User: Which surface does this nanobody cover on its target, a SPOR domain-containing protein from Bacteroidota?

Target: MEIYASYSSDSEYYTIQVGFGTYQRAENLKSQVDVDFPGWNSKIVFDSPTYRVHVGKFKTKLEAERRFIEVRQKYPASLLLRPEKSLR

Starting nanobody: QVKLQESGGGLVQPGESLTLSCAVSVRISSLYVVGWYRQAPGKQREMVASILSSGLIYYLDSVKGRFTVSRDNTKNTVKLQMNSLKPEDTAIYYCNALKVPRRGAIAYWGQGTQVTVSS

In silico complex, binder last:
Amino acid sequence: MEIYASYSSDSEYYTIQVGFGTYQRAENLKSQVDVDFPGWNSKIVFDSPTYRVHVGKFKTKLEAERRFIEVRQKYPASLLLRPEKSLR
Amino acid sequence: QVKLQESGGGLVQPGESLTLSCAVSVRISSLYVVGWYRQAPGKQREMVASILSSGLIYYLDSVKGRFTVSRDNTKNTVKLQMNSLKPEDTAIYYCNALKVPRRGAIAYWGQGTQVTVSS
């Protein structure tokens, strides 16, 4: 397990966590993320005690890393999350 | 806490080279991303170069072929070699690192170092 993906999704895809905080902070962040990355499937996930904003669904590590760079342009504290079951 | 200290900025003429260095207070191998951003007066901050822990390296299109980012895990430094400098490269350059503790990612920034390329 890479130390950089300390929290993984339950799904079979990579995703990008763009931020976290209170529910209101997460809602505000999700709204901005939807403007910045239209069509990039975003959601709020609860991970006690914070709410996390995820964006994107990627099947491969290579694509996920490239998209992660795009997200980091606007959101430098983003984290690339690998799937709980790695896609091959 | 991760502390980042840049050095190597200065005033140069077009076509000259500079090497920026960033001293990192922790092992670079513990960082998920290291790299450089820059911000010119009146402009938005932009990512210049990044190295992911996977080894993937990104460069801003306008610096590709002129800039090289590298890391030295033994010396705990991140370097940006800047060749063929142009006036449009004038900016404050910031070292950046991403650390991933249990509760999420934290971005760290240096104080910045000025690079000025005379017109």

Reply: It covers the helix bearing E65, F68, I69 and R72, the following loop, nearby strands and the N-terminus. Numbering is sequential along each chain, not an antibody scheme. All structures, and all verdicts on binding, are computed rather than measured. The template is the best design so far.

User: Do the nanobody edits S29→Y and A105→L bring stronger binding?

Reply: No, predicted binding weakens sharply. S29 in CDR1 grazes target I3, and A105 in CDR3 rests on L79. Larger side chains may crowd these spots, but the mutant has no reliable pose.

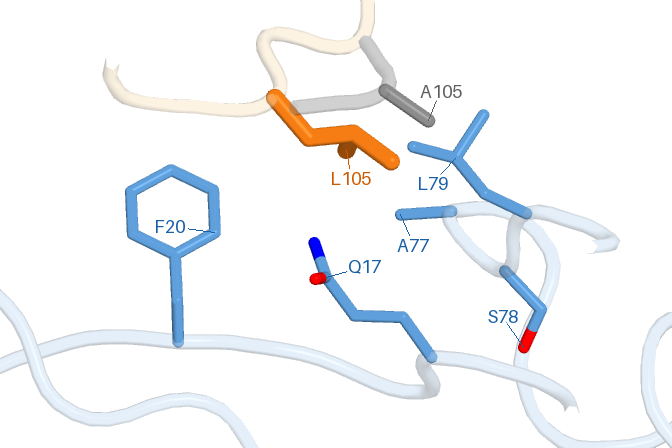
A105→L near target A77, S78 and L79, with the old side chain gray, the new one orange and target residues blue. These views use one predicted model apiece and draw its polar contacts as dashes; only those that persist from model to model count as bonds in the text.

User: Do S53→N, Y58→I and V100→F affect binding at all?

Reply: Yes, they greatly weaken it in the prediction. In CDR2, S53 brushes target E2 and Y58 lies against I69, while V100 in CDR3 meets I3 and L79. Without a dependable pose, no edit can be singled out.

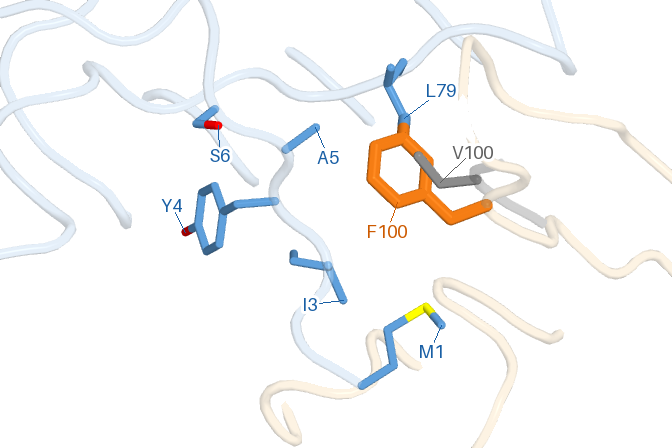
V100→F near target I3 and L79.

User: How does the mutant with L31→W and S50→A bind?

Reply: Far more weakly than the template, by prediction, and its placement is uncertain. L31 in CDR1 has no lasting target contact and S50 in CDR2 only skims target I69 and R72, so contacts leave this unexplained.

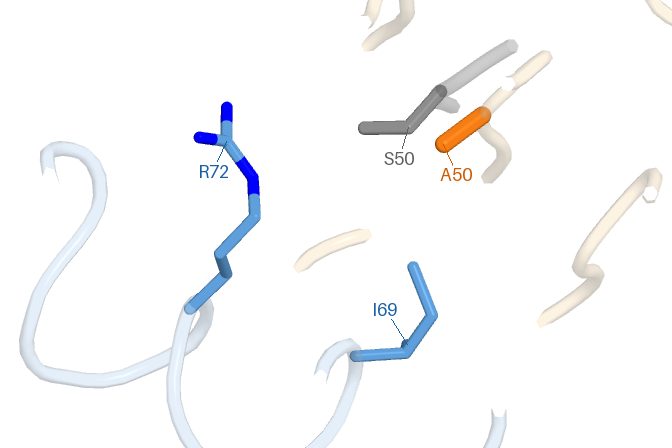
S50→A near target I69 and R72.

User: Characterise the effect of L31→A, S53→N and Y58→F.

Reply: Very unfavourable: modelled binding suffers and the pose is unresolved. Phenylalanine retains the ring that meets target I69, so the lost hydroxyl or either other edit could be responsible.

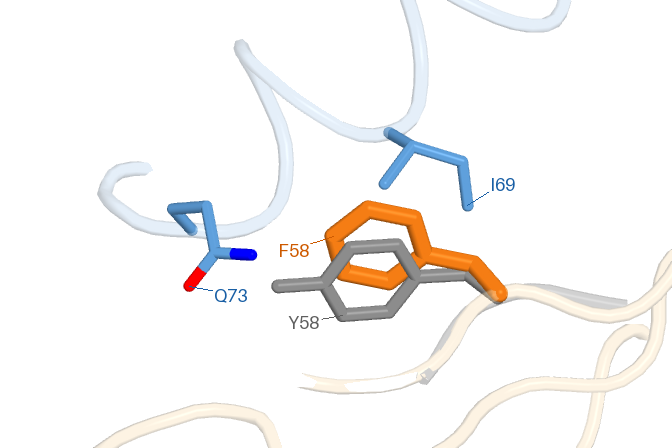
Y58→F near target I69 and Q73, overlaid on the template's pose.

User: Which binds more tightly, the template or the mutant with R102→T and A105→G?

Reply: Neither; the predictions look about equivalent. In CDR3, threonine gives up a glancing contact with target S6, glycine only brushes A77 and L79, and nanobody V100 also leaves L79. Those contacts seem dispensable here. The template stays.

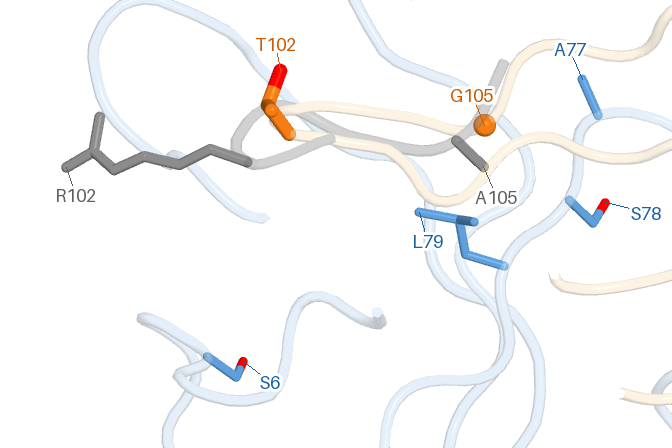
R102→T and A105→G near target S6, A77 and L79.

User: Do L31→F and L98→G strengthen binding?

Reply: No, it is predicted to weaken, with no trustworthy pose. Glycine removes the CDR3 side chain covering target A77 and may loosen the loop, though F31 could also contribute.

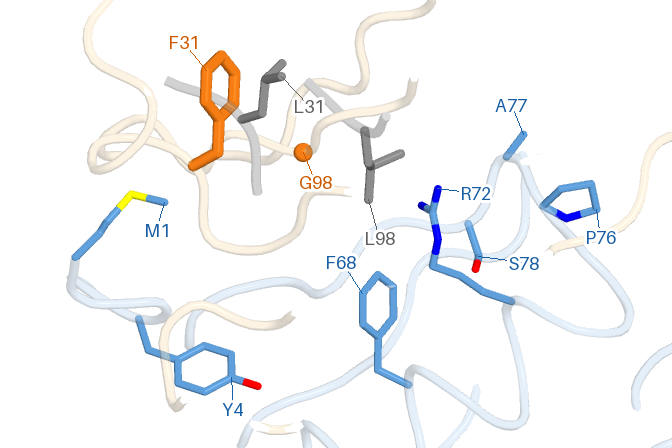
L98→G and L31→F near target Y4, F68 and A77.

User: Do Y32→V and K99→R do anything to binding?

Reply: Yes, they strengthen predicted binding, and this mutant becomes the template. In CDR1, Y32 lies against target Y4 and F68, whereas valine meets I3. Nanobody L52 also gains I3, Y37 gains P76, and S53 hydrogen-bonds to the M1 backbone. Position 99 in CDR3 has no steady contact either way, so a better-seated target N-terminus is a plausible cause, though neither edit is tested alone.

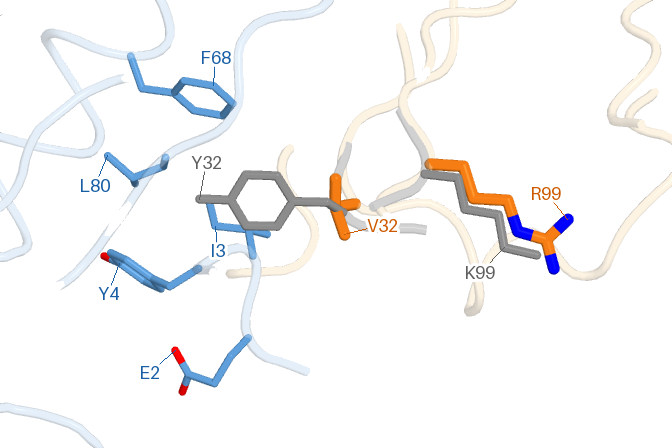
Y32→V and K99→R near target I3, Y4 and F68.

User: Describe binding with S29→G and N96→F.

Reply: It is expected to be much weaker than the template's, and no clear pose emerges. S29 now just grazes target M1, but N96 in CDR3 hydrogen-bonds to R72, a bond phenylalanine's ring cannot reproduce.

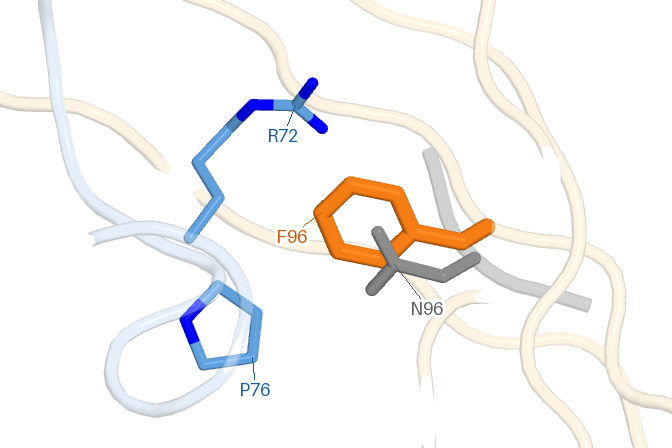
N96→F near target R72 and P76.

User: What is the effect of V100→I and A107→Y?

Reply: Strongly unfavourable in the model, with the pose in doubt. V100 sits against target L79, and A107 in CDR3 against P76 and A77. Both edits add bulk where room may be scarce.

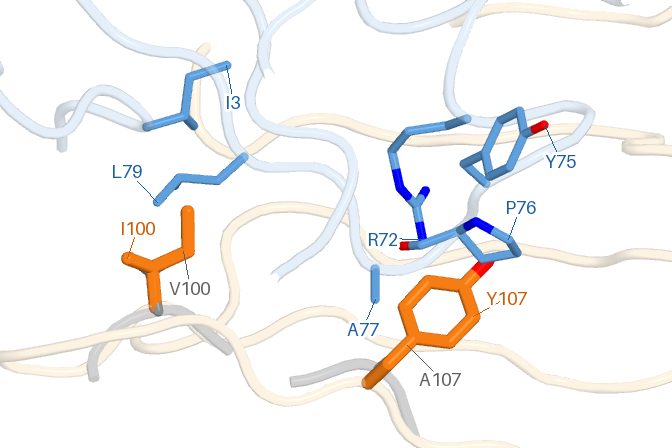
A107→Y and V100→I near target P76, A77 and L79, overlaid on the template's pose.

User: Which binds more tightly, the mutant with V32→W and S54→E or the template?

Reply: The template, by a wide predicted margin; the mutant finds no convincing pose. S54 in CDR2 hydrogen-bonds to target E65, which would probably repel glutamate. Tryptophan may also fit poorly where valine meets I3.

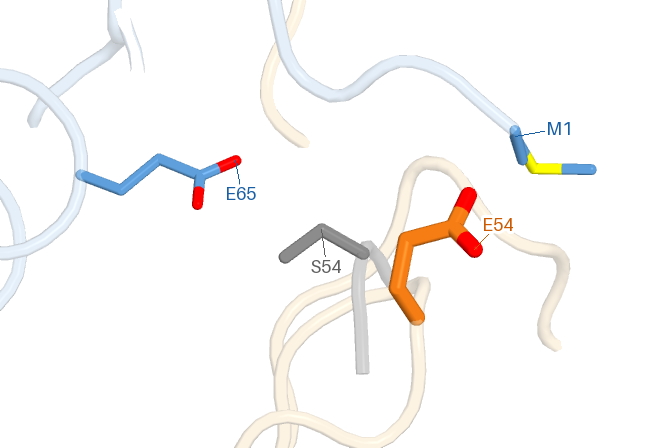
S54→E near target M1 and E65, overlaid on the template's pose.

User: Do Y58→P and N96→S tighten binding?

Reply: No, computed binding falls steeply and the pose is unreliable. Y58 covers target I69 and now hydrogen-bonds to Q73. Proline cannot make that bond and may distort the strand, while serine may fall short of R72.

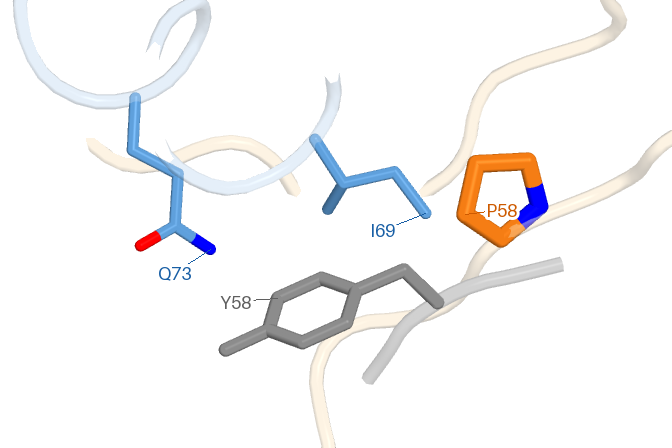
Y58→P near target I69 and Q73.

User: Do L52→I and S54→I change binding?

Reply: Yes, the prediction is weaker. In CDR2, I52 keeps target F68 and I69 but loses I3, and I54 has no hydroxyl for E65. Nanobody V32 loses I3, V33 loses F68, and S53 releases M1. A new bond from Y37 to target R72 apparently cannot compensate.

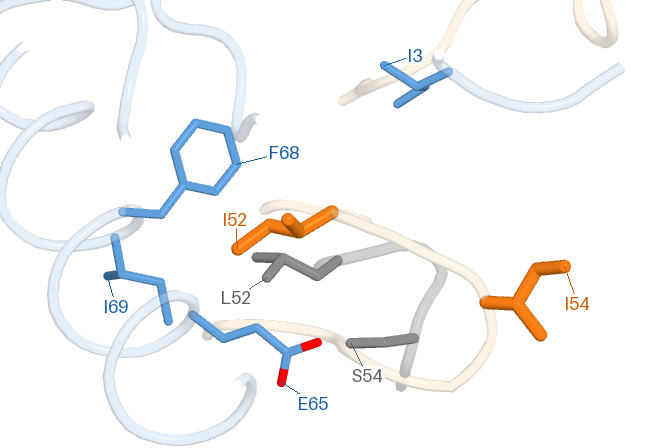
L52→I and S54→I near target I3, E65, F68 and I69.

User: How does the mutant with N96→T and A105→E bind?

Reply: Much more weakly than the template, according to the model, and without a settled pose. Threonine may miss target R72, and glutamate puts charge where alanine skims the largely nonpolar F20, A77, S78 and L79.

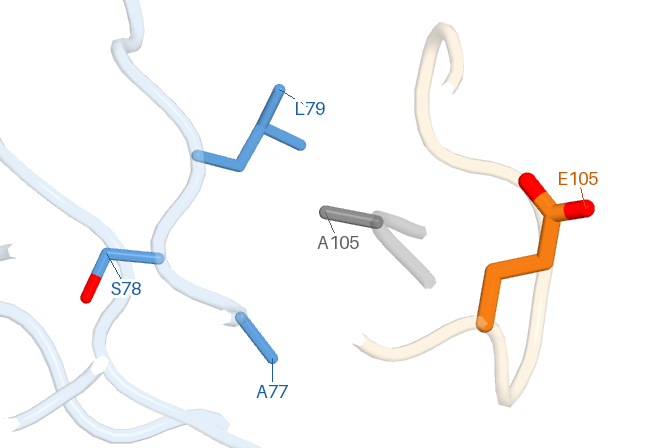
A105→E near target A77, S78 and L79, overlaid on the template's pose.

User: Characterise the effect of V32→R and L56→F.

Reply: Favourable: predicted binding improves, making this the template. Arginine keeps target I3, lies along E2 and hydrogen-bonds to its backbone. In CDR2, F56 keeps I69 but loses E65, and nanobody Y37 leaves P76. Arginine's long, flexible chain and polar tip may suit the target's N-terminus, though F56 could share the credit.

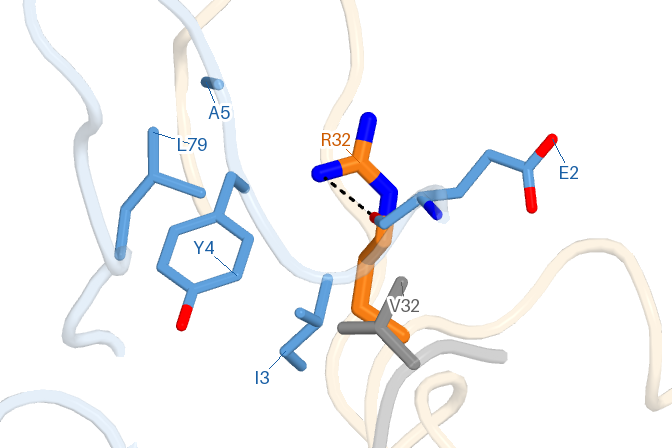
V32→R near target E2 and I3.

User: Between the template and the mutant with V33→W and A105→Q, which binds more tightly?

Reply: The template is predicted far ahead, and the mutant's pose is unclear. V33 in CDR1 nestles against target F68 and R72, where tryptophan may not fit. Glutamine, like leucine and glutamate, may be too large at 105.

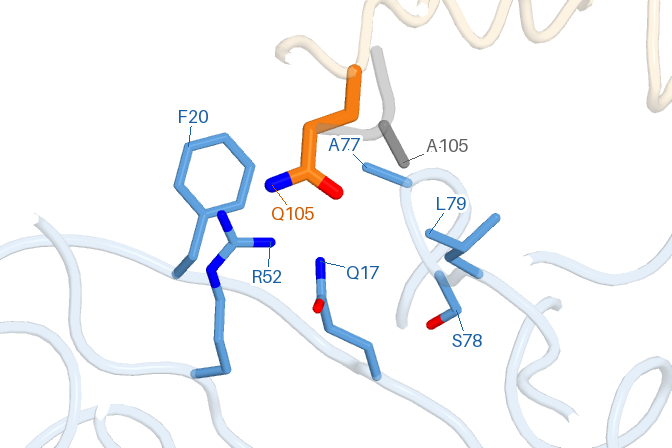
A105→Q near target F20, A77 and L79, overlaid on the template's pose.

User: Do V100→P, P101→I and R103→H bring stronger binding?

Reply: Yes, stronger binding is predicted, and these CDR3 edits are kept. P100 lets go of target L79, while I101 reaches F20 from a position that had no steady contact. H103 retains arginine's main-chain bonds to Q17 and R52, but trades the D47 salt bridge for packing against F20, P49 and T50 and a side-chain bond to R52. Nanobody F56 loses I69. Covering aromatic F20 may outweigh the losses, though the edits' shares cannot be separated.

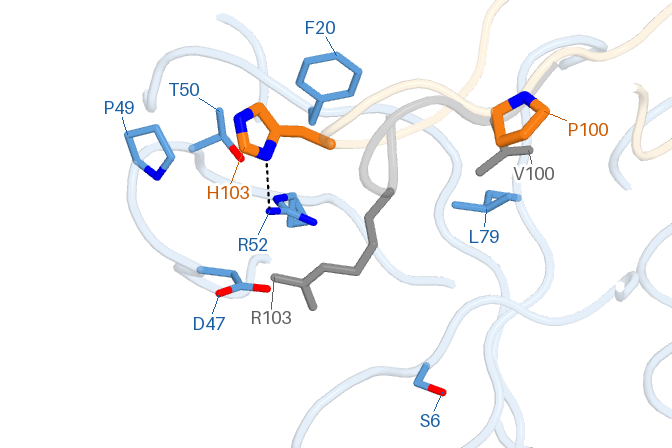
R103→H and V100→P near target F20, P49, T50 and R52.

User: Which design is best overall?

Reply: This last mutant, with a confidently modelled interface and far better predicted binding than the start. It carries Y32→R, L56→F, K99→R, V100→P, P101→I and R103→H.

Final nanobody: QVKLQESGGGLVQPGESLTLSCAVSVRISSLRVVGWYRQAPGKQREMVASILSSGFIYYLDSVKGRFTVSRDNTKNTVKLQMNSLKPEDTAIYYCNALRPIRHGAIAYWGQGTQVTVSS

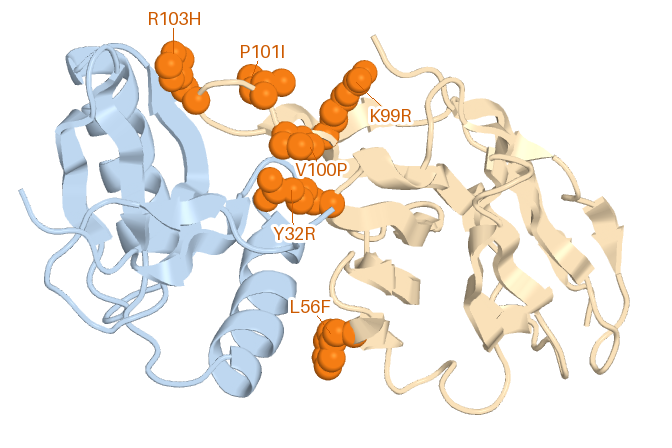
The final complex, with the target pale blue, the nanobody pale orange and side chains differing from the start as orange spheres.

User: What does this target want from a binder?

Reply: The predictions favour nonpolar cover for its helix, from nanobody V33, L52, Y58 and framework M47. Polar partners complete it: S54 for target E65, N96 for R72, and framework Y37 for the R72 backbone. The target's N-terminus suits hydrogen-bonding side chains, as in nanobody R32 and S53. Target F20 suits nanobody I101 and the ring of H103, which also bonds to R52. Nanobody L98, A107 and framework W109 cover the loop at target P76 and A77.

The predictions discourage added bulk at nanobody 33, 105 and 107, an acid facing target E65, and replacing nanobody L31, S54, Y58 or N96. Every mutant combines edits, so these preferences remain inferences.